User: The target is a single-stranded DNA-binding protein from Roseiflexus: MAKDLNKVMIIGRLGKDPEMRHTPGGSPVTTFSVATGRQWKDGSGELHEETEWFNVVTWNKLAEICYEHLRKSSRVYIEGRLQTRHWEDQNGVTHYRTEVVASDMIMLDSRVPREPSHYSDEPPYHQPDHRSPARGQQAKDDFVIGDEDIPF

The starting design is a 78-residue minibinder: SAEKQIEYLKGLSVDELIDMFFIITDSLKPALKQGISPEMKQMYKEVMDALYELLKEKGDLESFLDYYKEQYNYLFNQ

Co-folded model of the target and the binder:
Amino acid sequence: MAKDLNKVMIIGRLGKDPEMRHTPGGSPVTTFSVATGRQWKDGSGELHEETEWFNVVTWNKLAEICYEHLRKSSRVYIEGRLQTRHWEDQNGVTHYRTEVVASDMIMLDSRVPREPSHYSDEPPYHQPDHRSPARGQQAKDDFVIGDEDIPF
Amino acid sequence: SAEKQIEYLKGLSVDELIDMFFIITDSLKPALKQGISPEMKQMYKEVMDALYELLKEKGDLESFLDYYKEQYNYLFNQ
């Protein structure tokens, strides 16, 4: 008995705000593109960079969550499956469209800018707090669930 | 309503209309298996009829429109 696996997992950033559409039956569909990058050095030590774009499709509740919470440059984890469609144009050329049909999304960049009231009484993260006793004890699970409004 | 959906389609580019075809067919297939109501099935049919005509107006899509018709017949005449 053969086991088949169609699983994609990516981490990257959105290139534009998501777009939401609805089916005739009213089901929401949200789509967005995710850029993933990689770097490597060749045999001469020259640095190379490549960016791979993934078209992500989300349905129903996940579509609502993605549309509500994601914006251009949001950093996300996406997992799902690949779906490729094809059709032939009038010149006999086959066109392909590949999408990631997402089953899950996790927001990874949730640094909402702190709204400074008027003088930014809390400067950015580099406030010269007295200090630095941070070396102490981060051995515990300091990672609470997400940094702020991450839904479970 | 079908009328609102059709009006929305009129504002879309060719690529967005093609996207809508796949969105609609992907949602219709499982709904047909689960027992879609005749009213909802008719709504899908009306939207797909309008979508076909909008794509036809864009021109240069004959092969896609042939594929469209094959999928349409499979979904509605089966």
């Amino acid at each position: 008995m053969a086991k088949d696996l169609n699983k994609v997992m990516i981490i990257g950033r959105l290139g534009k705000d998501p777009e939401m559409r609805h089916t005739p039956g009213g089901s929401p569909v949200t789509t967005f593109s995710v850029a993933t990058g990689r770097q490597w050095k060749d045999g001469s030590g020259e640095l190379h960079e490549e960016t791979e774009w993934f078209n992500v499709v989300t349905w129903n509740k996940l579509a609502e969550i993605c549309y509500e919470h994601l914006r251009k440059s949001s950093r996300v984890y996406i997992e799902g499956r690949l779906q490729t469609r094809h059709w032939e144009d009038q010149n006999g050329v086959t066109h392909y469209r590949t999408e990631v049909v997402a089953s899950d999304m996790i927001m990874l960049d949730s640094r909402v800018p702190r709204e400074p009231s008027h003088y930014s009484d809390e400067p950015p993260y580099h406030q010269p707090d007295h200090r630095s006793p941070a070396r102490g004890q981060q051995a515990k699970d300091d990672f609470v669930i997400g940094d702020e409004d991450i839904p479970f | 309503s079908a009328e609102k959906q059709i009006e929305y389609l009129k504002g879309l580019s060719v690529d967005e209309l093609i996207d809508m075809f796949f969105i609609i067919t992907d949602s219709l297939k499982p709904a047909l298996k689960q027992g879609i109501s005749p009213e909802m099935k008719q709504m899908y049919k009306e939207v797909m009829d309008a979508l076909y005509e909008l794509l036809k107006e864009k021109g240069d899509l004959e092969s896609f429109l042939d594929y469209y018709k094959e999928q349409y017949n499979y979904l509605f005449n089966q």

How does it sit on the target?

Expert: Binder helix 2 lies across the target's strands. Its E16, D19 and D26 form salt bridges with target R21, R97 and R85, respectively, while its I23 rests on target V29 and W59. Helices 1 and 3 gather around the target's P24 loop, and helix 4 meets target W87 through Q90. All structures and binding outcomes here are computed predictions, not measurements.

User: Binder P30, in helix 2, has no stable target contact. Does P30M render the binder less effective?

Expert: No, it is predicted to be about equally effective, so the starting design remains the baseline. Methionine finds no steady partner either. Elsewhere, binder Q5 gains a hydrogen bond, S63 loses one, and E16 loses its salt bridge.

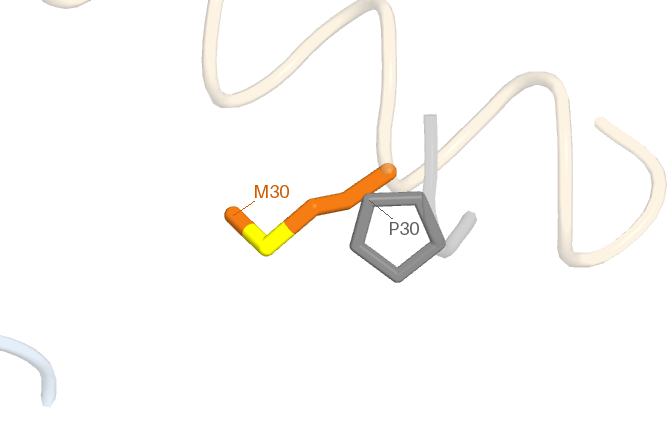
P30M, old side chain gray and new orange, with no target residue (blue in close-ups) near enough to draw. In every panel, a dashed line is a polar contact in that particular model; the discussion ignores those that don't recur across predictions.

User: Binder Q5, in helix 1, hydrogen-bonds to the backbone of target T23 and touches P24. If Q5Y were made, would binding suffer?

Expert: No, predicted binding would improve greatly, and Q5Y joins the baseline. Tyrosine hydrogen-bonds to the backbone of target H22 and lies against T23 and P24. Aromatic rings pack well on proline, which may explain the gain. Binder F22, I23 and Y67 also pick up contacts with target R97, R21 and W87, respectively.

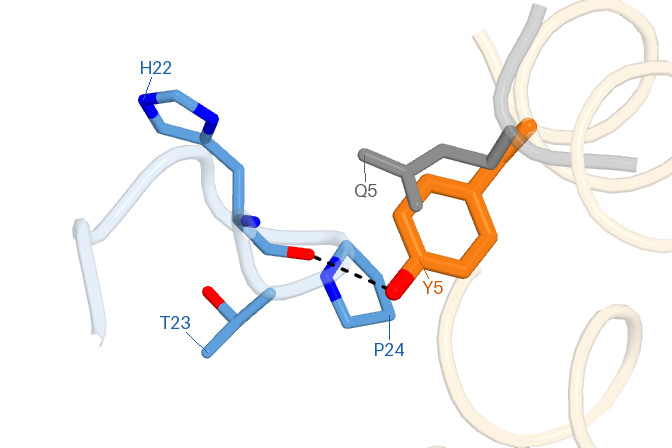
Q5Y with target H22, T23 and P24.

User: Binder D26, in helix 2, pairs with target R85, touches W59 and sits near the like-charged E99. With D26T, would binding get stronger?

Expert: No, it is predicted to weaken sharply. Threonine still touches target W59, but the salt bridge goes, the pose shifts, and the contacts binder F22 and Y67 just gained disappear. Pairing with R85 probably outweighs any repulsion from E99.

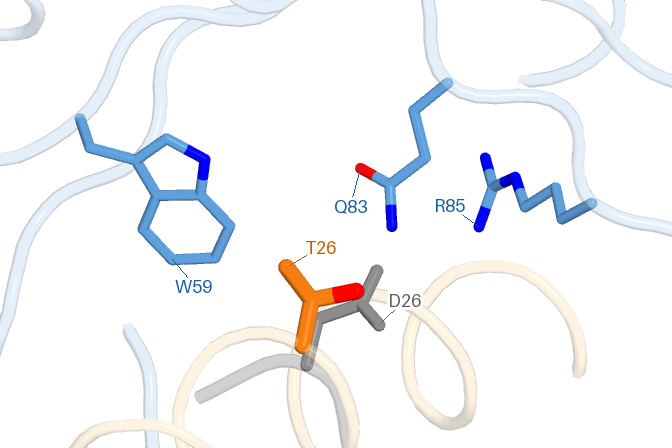
D26T with target W59, Q83 and R85.

User: Binder V14, in helix 2, makes no lasting target contact. What verdict would you give V14A?

Expert: Neutral; predicted binding is flat, and valine stays. Alanine is also off the interface, so trimming this side chain seems to cost little.

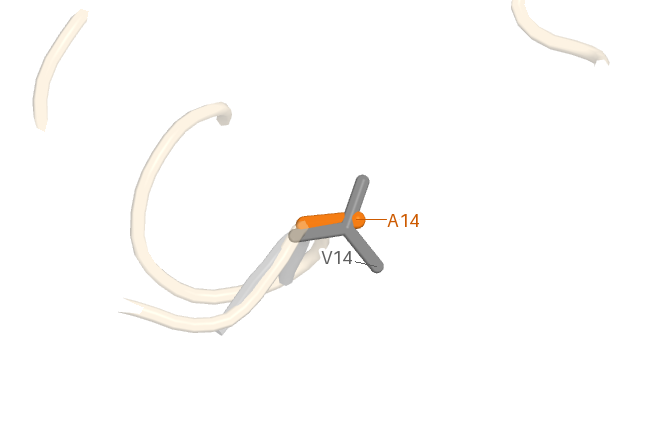
V14A, with the old binder laid onto the new pose and no target residue close enough to draw.

User: Binder D60, in a loop, grazes target Q90. Does D60I make the binder stickier?

Expert: No, less sticky in the model, so aspartate stays. Isoleucine holds no steady target contact, though binder Y5 gains packing against target H22. The contacts explain little; perhaps this loop prefers a polar residue.

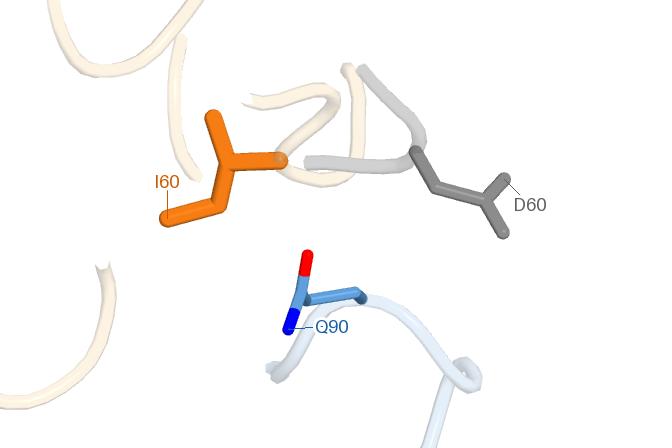
D60I with target Q90, the old binder laid onto the new pose.

User: Binder A31, in helix 2, has no stable target contact. Is A31L an upgrade or a downgrade?

Expert: A predicted upgrade, and the baseline becomes Q5Y+A31L. Leucine has no stable target contact either, so the interface doesn't explain the gain. It might improve packing within the binder.

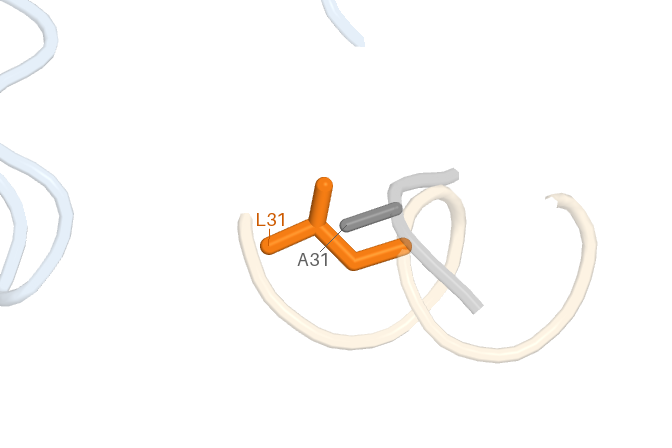
A31L, with no target residue near enough to show.

User: Binder S13 sits in a loop, off the interface. Does S13N render the binder less effective?

Expert: No, it is expected to be about equally effective, and the baseline stands. Asparagine doesn't engage the target either, and one small polar residue apparently serves as well as the other.

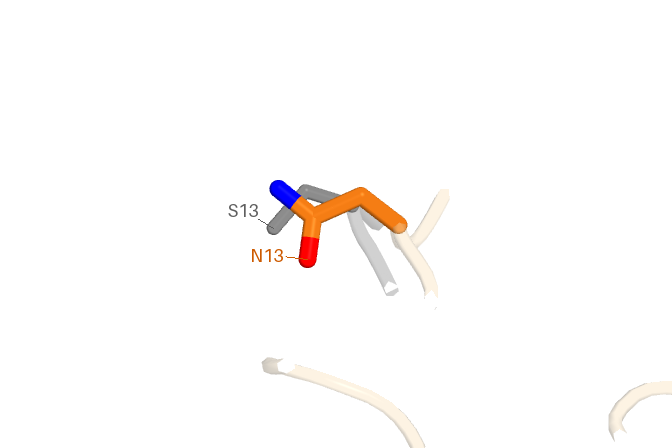
S13N, with no target residue within drawing range.

User: Binder D26 still bridges to target R85, beside W59 and E99. If D26N were made, would binding suffer?

Expert: Yes, predicted binding would suffer badly. Asparagine touches target W59 and F152 but forms no salt bridge. Binder D19 pairs with R85 instead, amid other rearrangements, without rescuing the design. Since asparagine nearly matches aspartate in shape, this round and D26T both point to the negative charge.

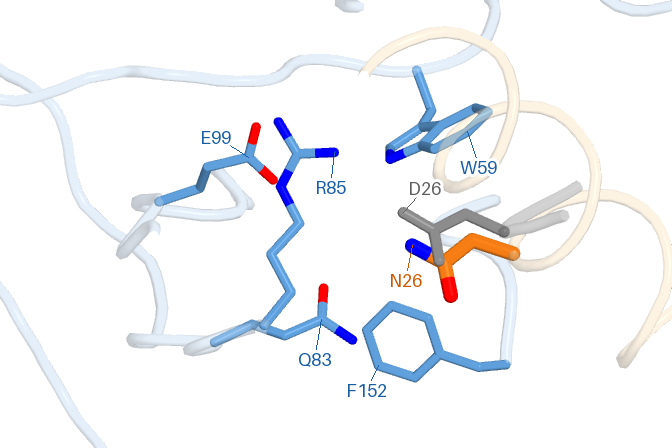
D26N with target W59, Q83, R85, E99 and F152.

User: Binder E16, in helix 2, forms a salt bridge with target R21. If the binder carried E16D, would binding get stronger?

Expert: No, computed binding would stay about the same, so glutamate remains. Aspartate keeps the bridge, and binder D19 also pairs with R21. However, the shorter acid sits near target E19, whose like charge may offset any gain.

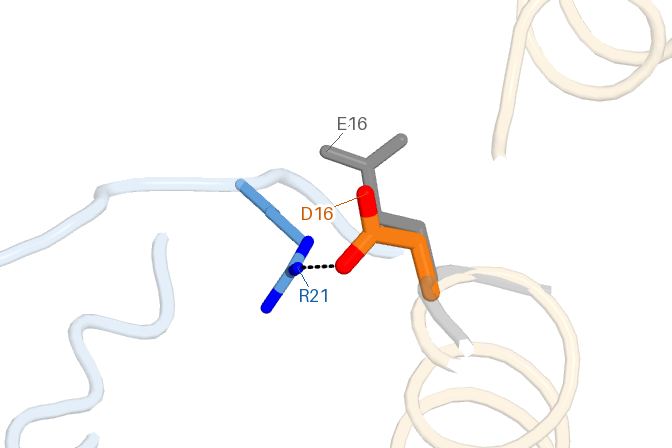
E16D with target R21.

User: What verdict would you give E16Q, which removes the charge that pairs with target R21?

Expert: Neutral; predicted binding is flat, and the baseline is unchanged. Glutamine only brushes R21, suggesting that this salt bridge is dispensable, unlike the one from binder D26.

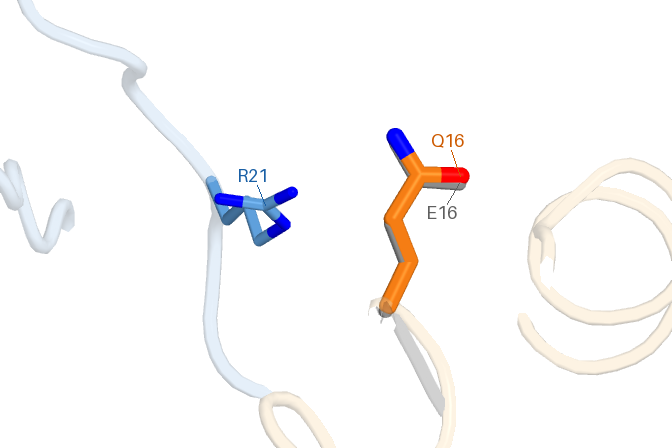
E16Q with target R21.

User: Binder Y8, in helix 1, just reaches target R21. Does Y8E make the binder stickier?

Expert: No, about equally sticky by prediction, so tyrosine stays. Glutamate makes no steady target contact. Placing an acid in the neighbourhood of an arginine doesn't guarantee a salt bridge.

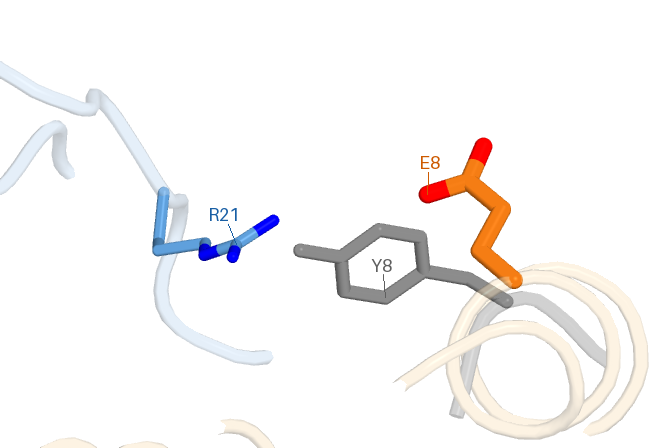
Y8E with target R21.

User: In the current baseline, binder P30 rests on P151 and F152 at the target's C-terminus. Is P30H an upgrade or a downgrade?

Expert: Neither; the prediction is a sideways move, and proline stays. Histidine keeps target F152 and loses P151. Together with P30M, this suggests that the position contributes little.

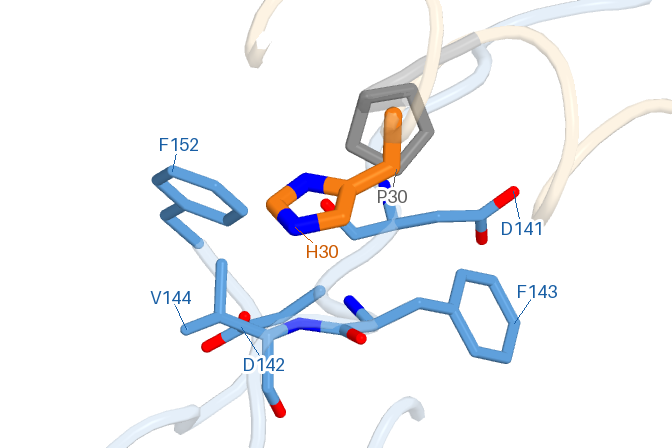
P30H with target D141, D142, F143, V144 and F152, the old binder laid onto the new pose.

User: Binder Y67, in helix 4, lies against target W87. Does Y67N render the binder less effective?

Expert: Yes, less effective in the model. Asparagine loses the contact, the pose shifts, and binder F22 leaves target R97. Binder I18 now reaches W87, but this and other new contacts apparently cannot replace an aromatic ring against the tryptophan.

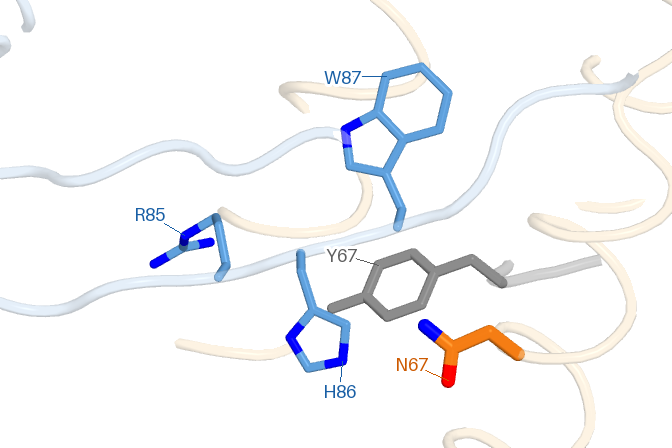
Y67N with target R85, H86 and W87.

User: Binder M40, in helix 3, rests on target G25. If M40E were made, would binding suffer?

Expert: No, it is predicted to hold steady, and the baseline keeps methionine. Glutamate only skims G25, so close packing on this glycine seems unimportant.

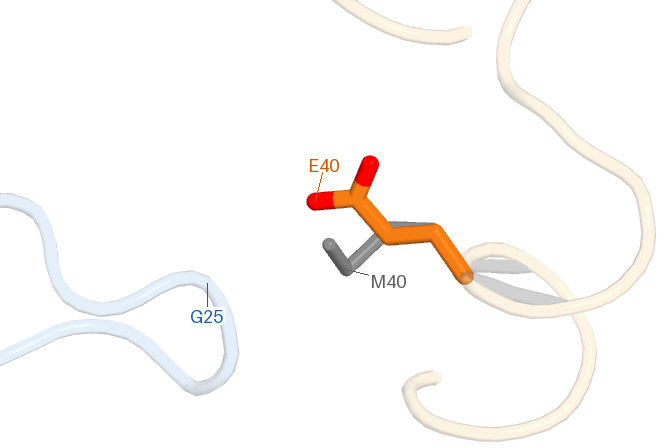
M40E with target G25.

User: Back at binder E16, the partner of target R21, would E16L make binding stronger?

Expert: No, it is expected to weaken instead. Leucine hardly reaches R21, but the same is true of glutamine, which is tolerated. The likelier problem is a hydrophobic side chain beside the charged target residues E19 and R21.

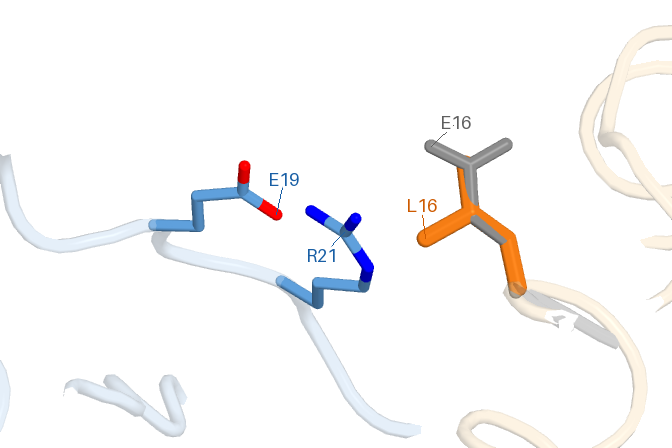
E16L with target E19 and R21.

User: Binder S27, in helix 2, nestles against target T23 and W59. What verdict would you give S27Y?

Expert: Strongly unfavourable; predicted binding goes far down. Tyrosine keeps both partners and adds packing and a hydrogen bond to the target's own S27. New hydrogen bonds appear elsewhere too, but binder D26 comes off target W59, and binder M40 off target G25. The bulky ring probably disturbs a close fit, despite the added bonds.

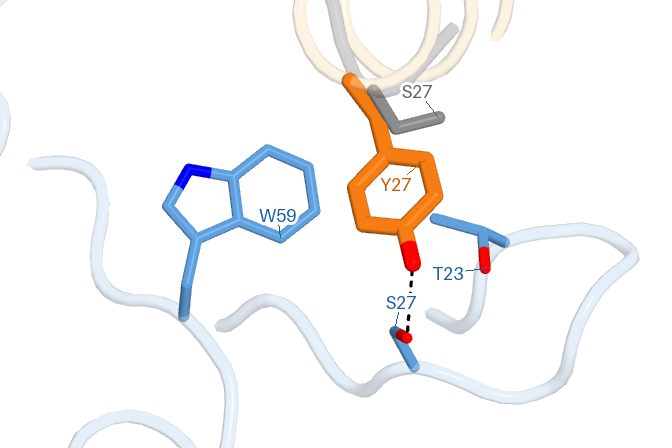
Binder S27Y with target T23, S27 and W59, the old binder laid onto the new pose.

User: Binder F22, in helix 2, contacts target R85, W87 and R97. Does F22N make the binder stickier?

Expert: No, it is predicted to be far less sticky. Asparagine retains only R85, the binder shifts, and its Y67 loses target W87. The phenyl ring likely supplies a broad surface for the tryptophan and arginines that a small amide cannot.

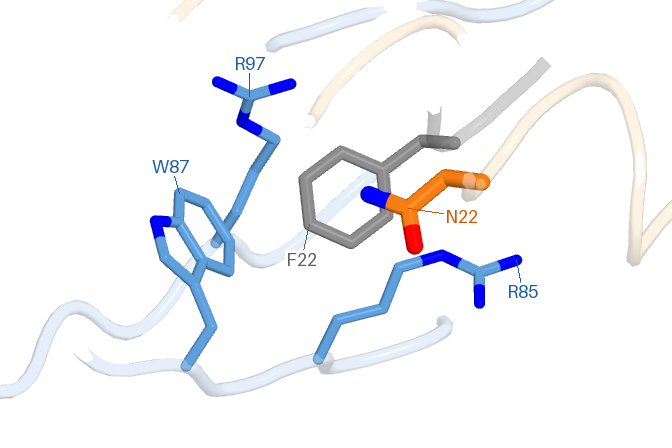
F22N with target R85, W87 and R97.

User: Binder Y5 hydrogen-bonds to the backbone of target H22 and covers T23 and P24. Is Y5D an upgrade or a downgrade?

Expert: A large predicted downgrade. Aspartate loses the hydrogen bond and merely grazes P24. With glutamine also well behind tyrosine, this site seems to reward a large ring that can both pack and reach the backbone.

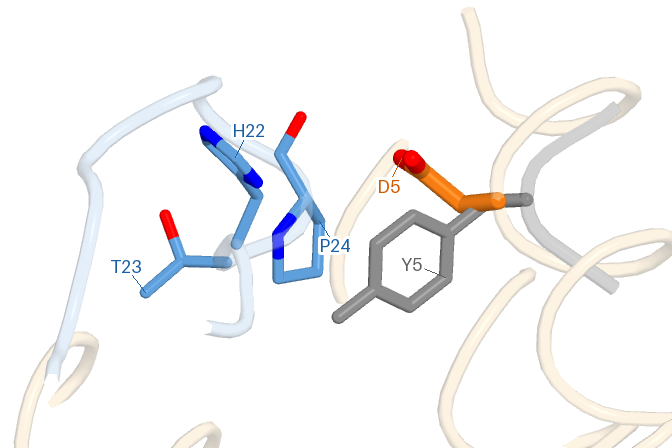
Y5D with target H22, T23 and P24.

User: Binder Y44, in helix 3, also leans on target P24. Does Y44M render the binder less effective?

Expert: Yes, much less effective by prediction. Methionine still touches P24, so the contacts alone don't explain the drop. A rigid ring may fit the proline better or brace the binder's helices.

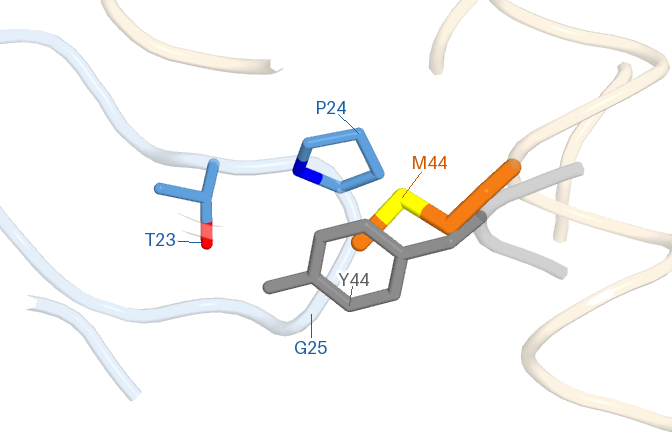
Y44M with target T23, P24 and G25.

User: Which design comes out best overall?

Expert: Q5Y+A31L, which is predicted to bind far better than the start and has a confidently modelled interface: SAEKYIEYLKGLSVDELIDMFFIITDSLKPLLKQGISPEMKQMYKEVMDALYELLKEKGDLESFLDYYKEQYNYLFNQ

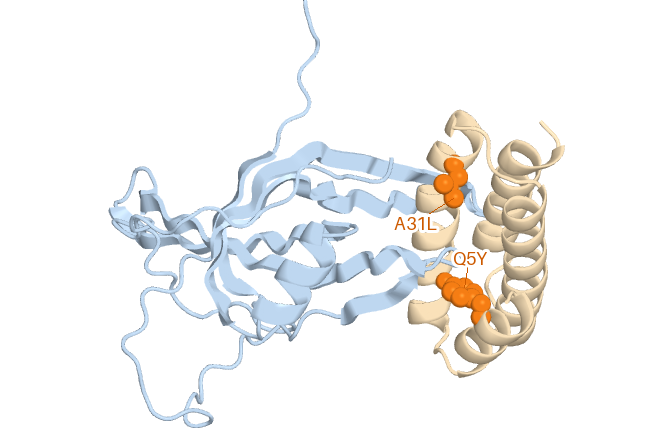
The whole final complex, target pale blue and binder pale orange, with the replacements Q5Y+A31L as orange spheres.

User: What does this target want from a binder?

Expert: The predictions favour aromatic side chains on two patches: binder Y5 and Y44 around target P24, and binder F22 and Y67 against target W87. They also favour aspartate at binder 26 to pair with target R85, a small residue at binder 27, and a polar one, not necessarily charged, at binder 16. Leucine at binder 31 seems to help indirectly. Binder D19, M20, I23 and I24 line the interface too, but no round tests them.

Binder positions 8, 13, 14, 30 and 40 tolerate the replacements tried. The predictions argue against removing the binder's four key rings, neutralising its D26, crowding its position 27, or putting a hydrophobic side chain at its positions 16 or 60.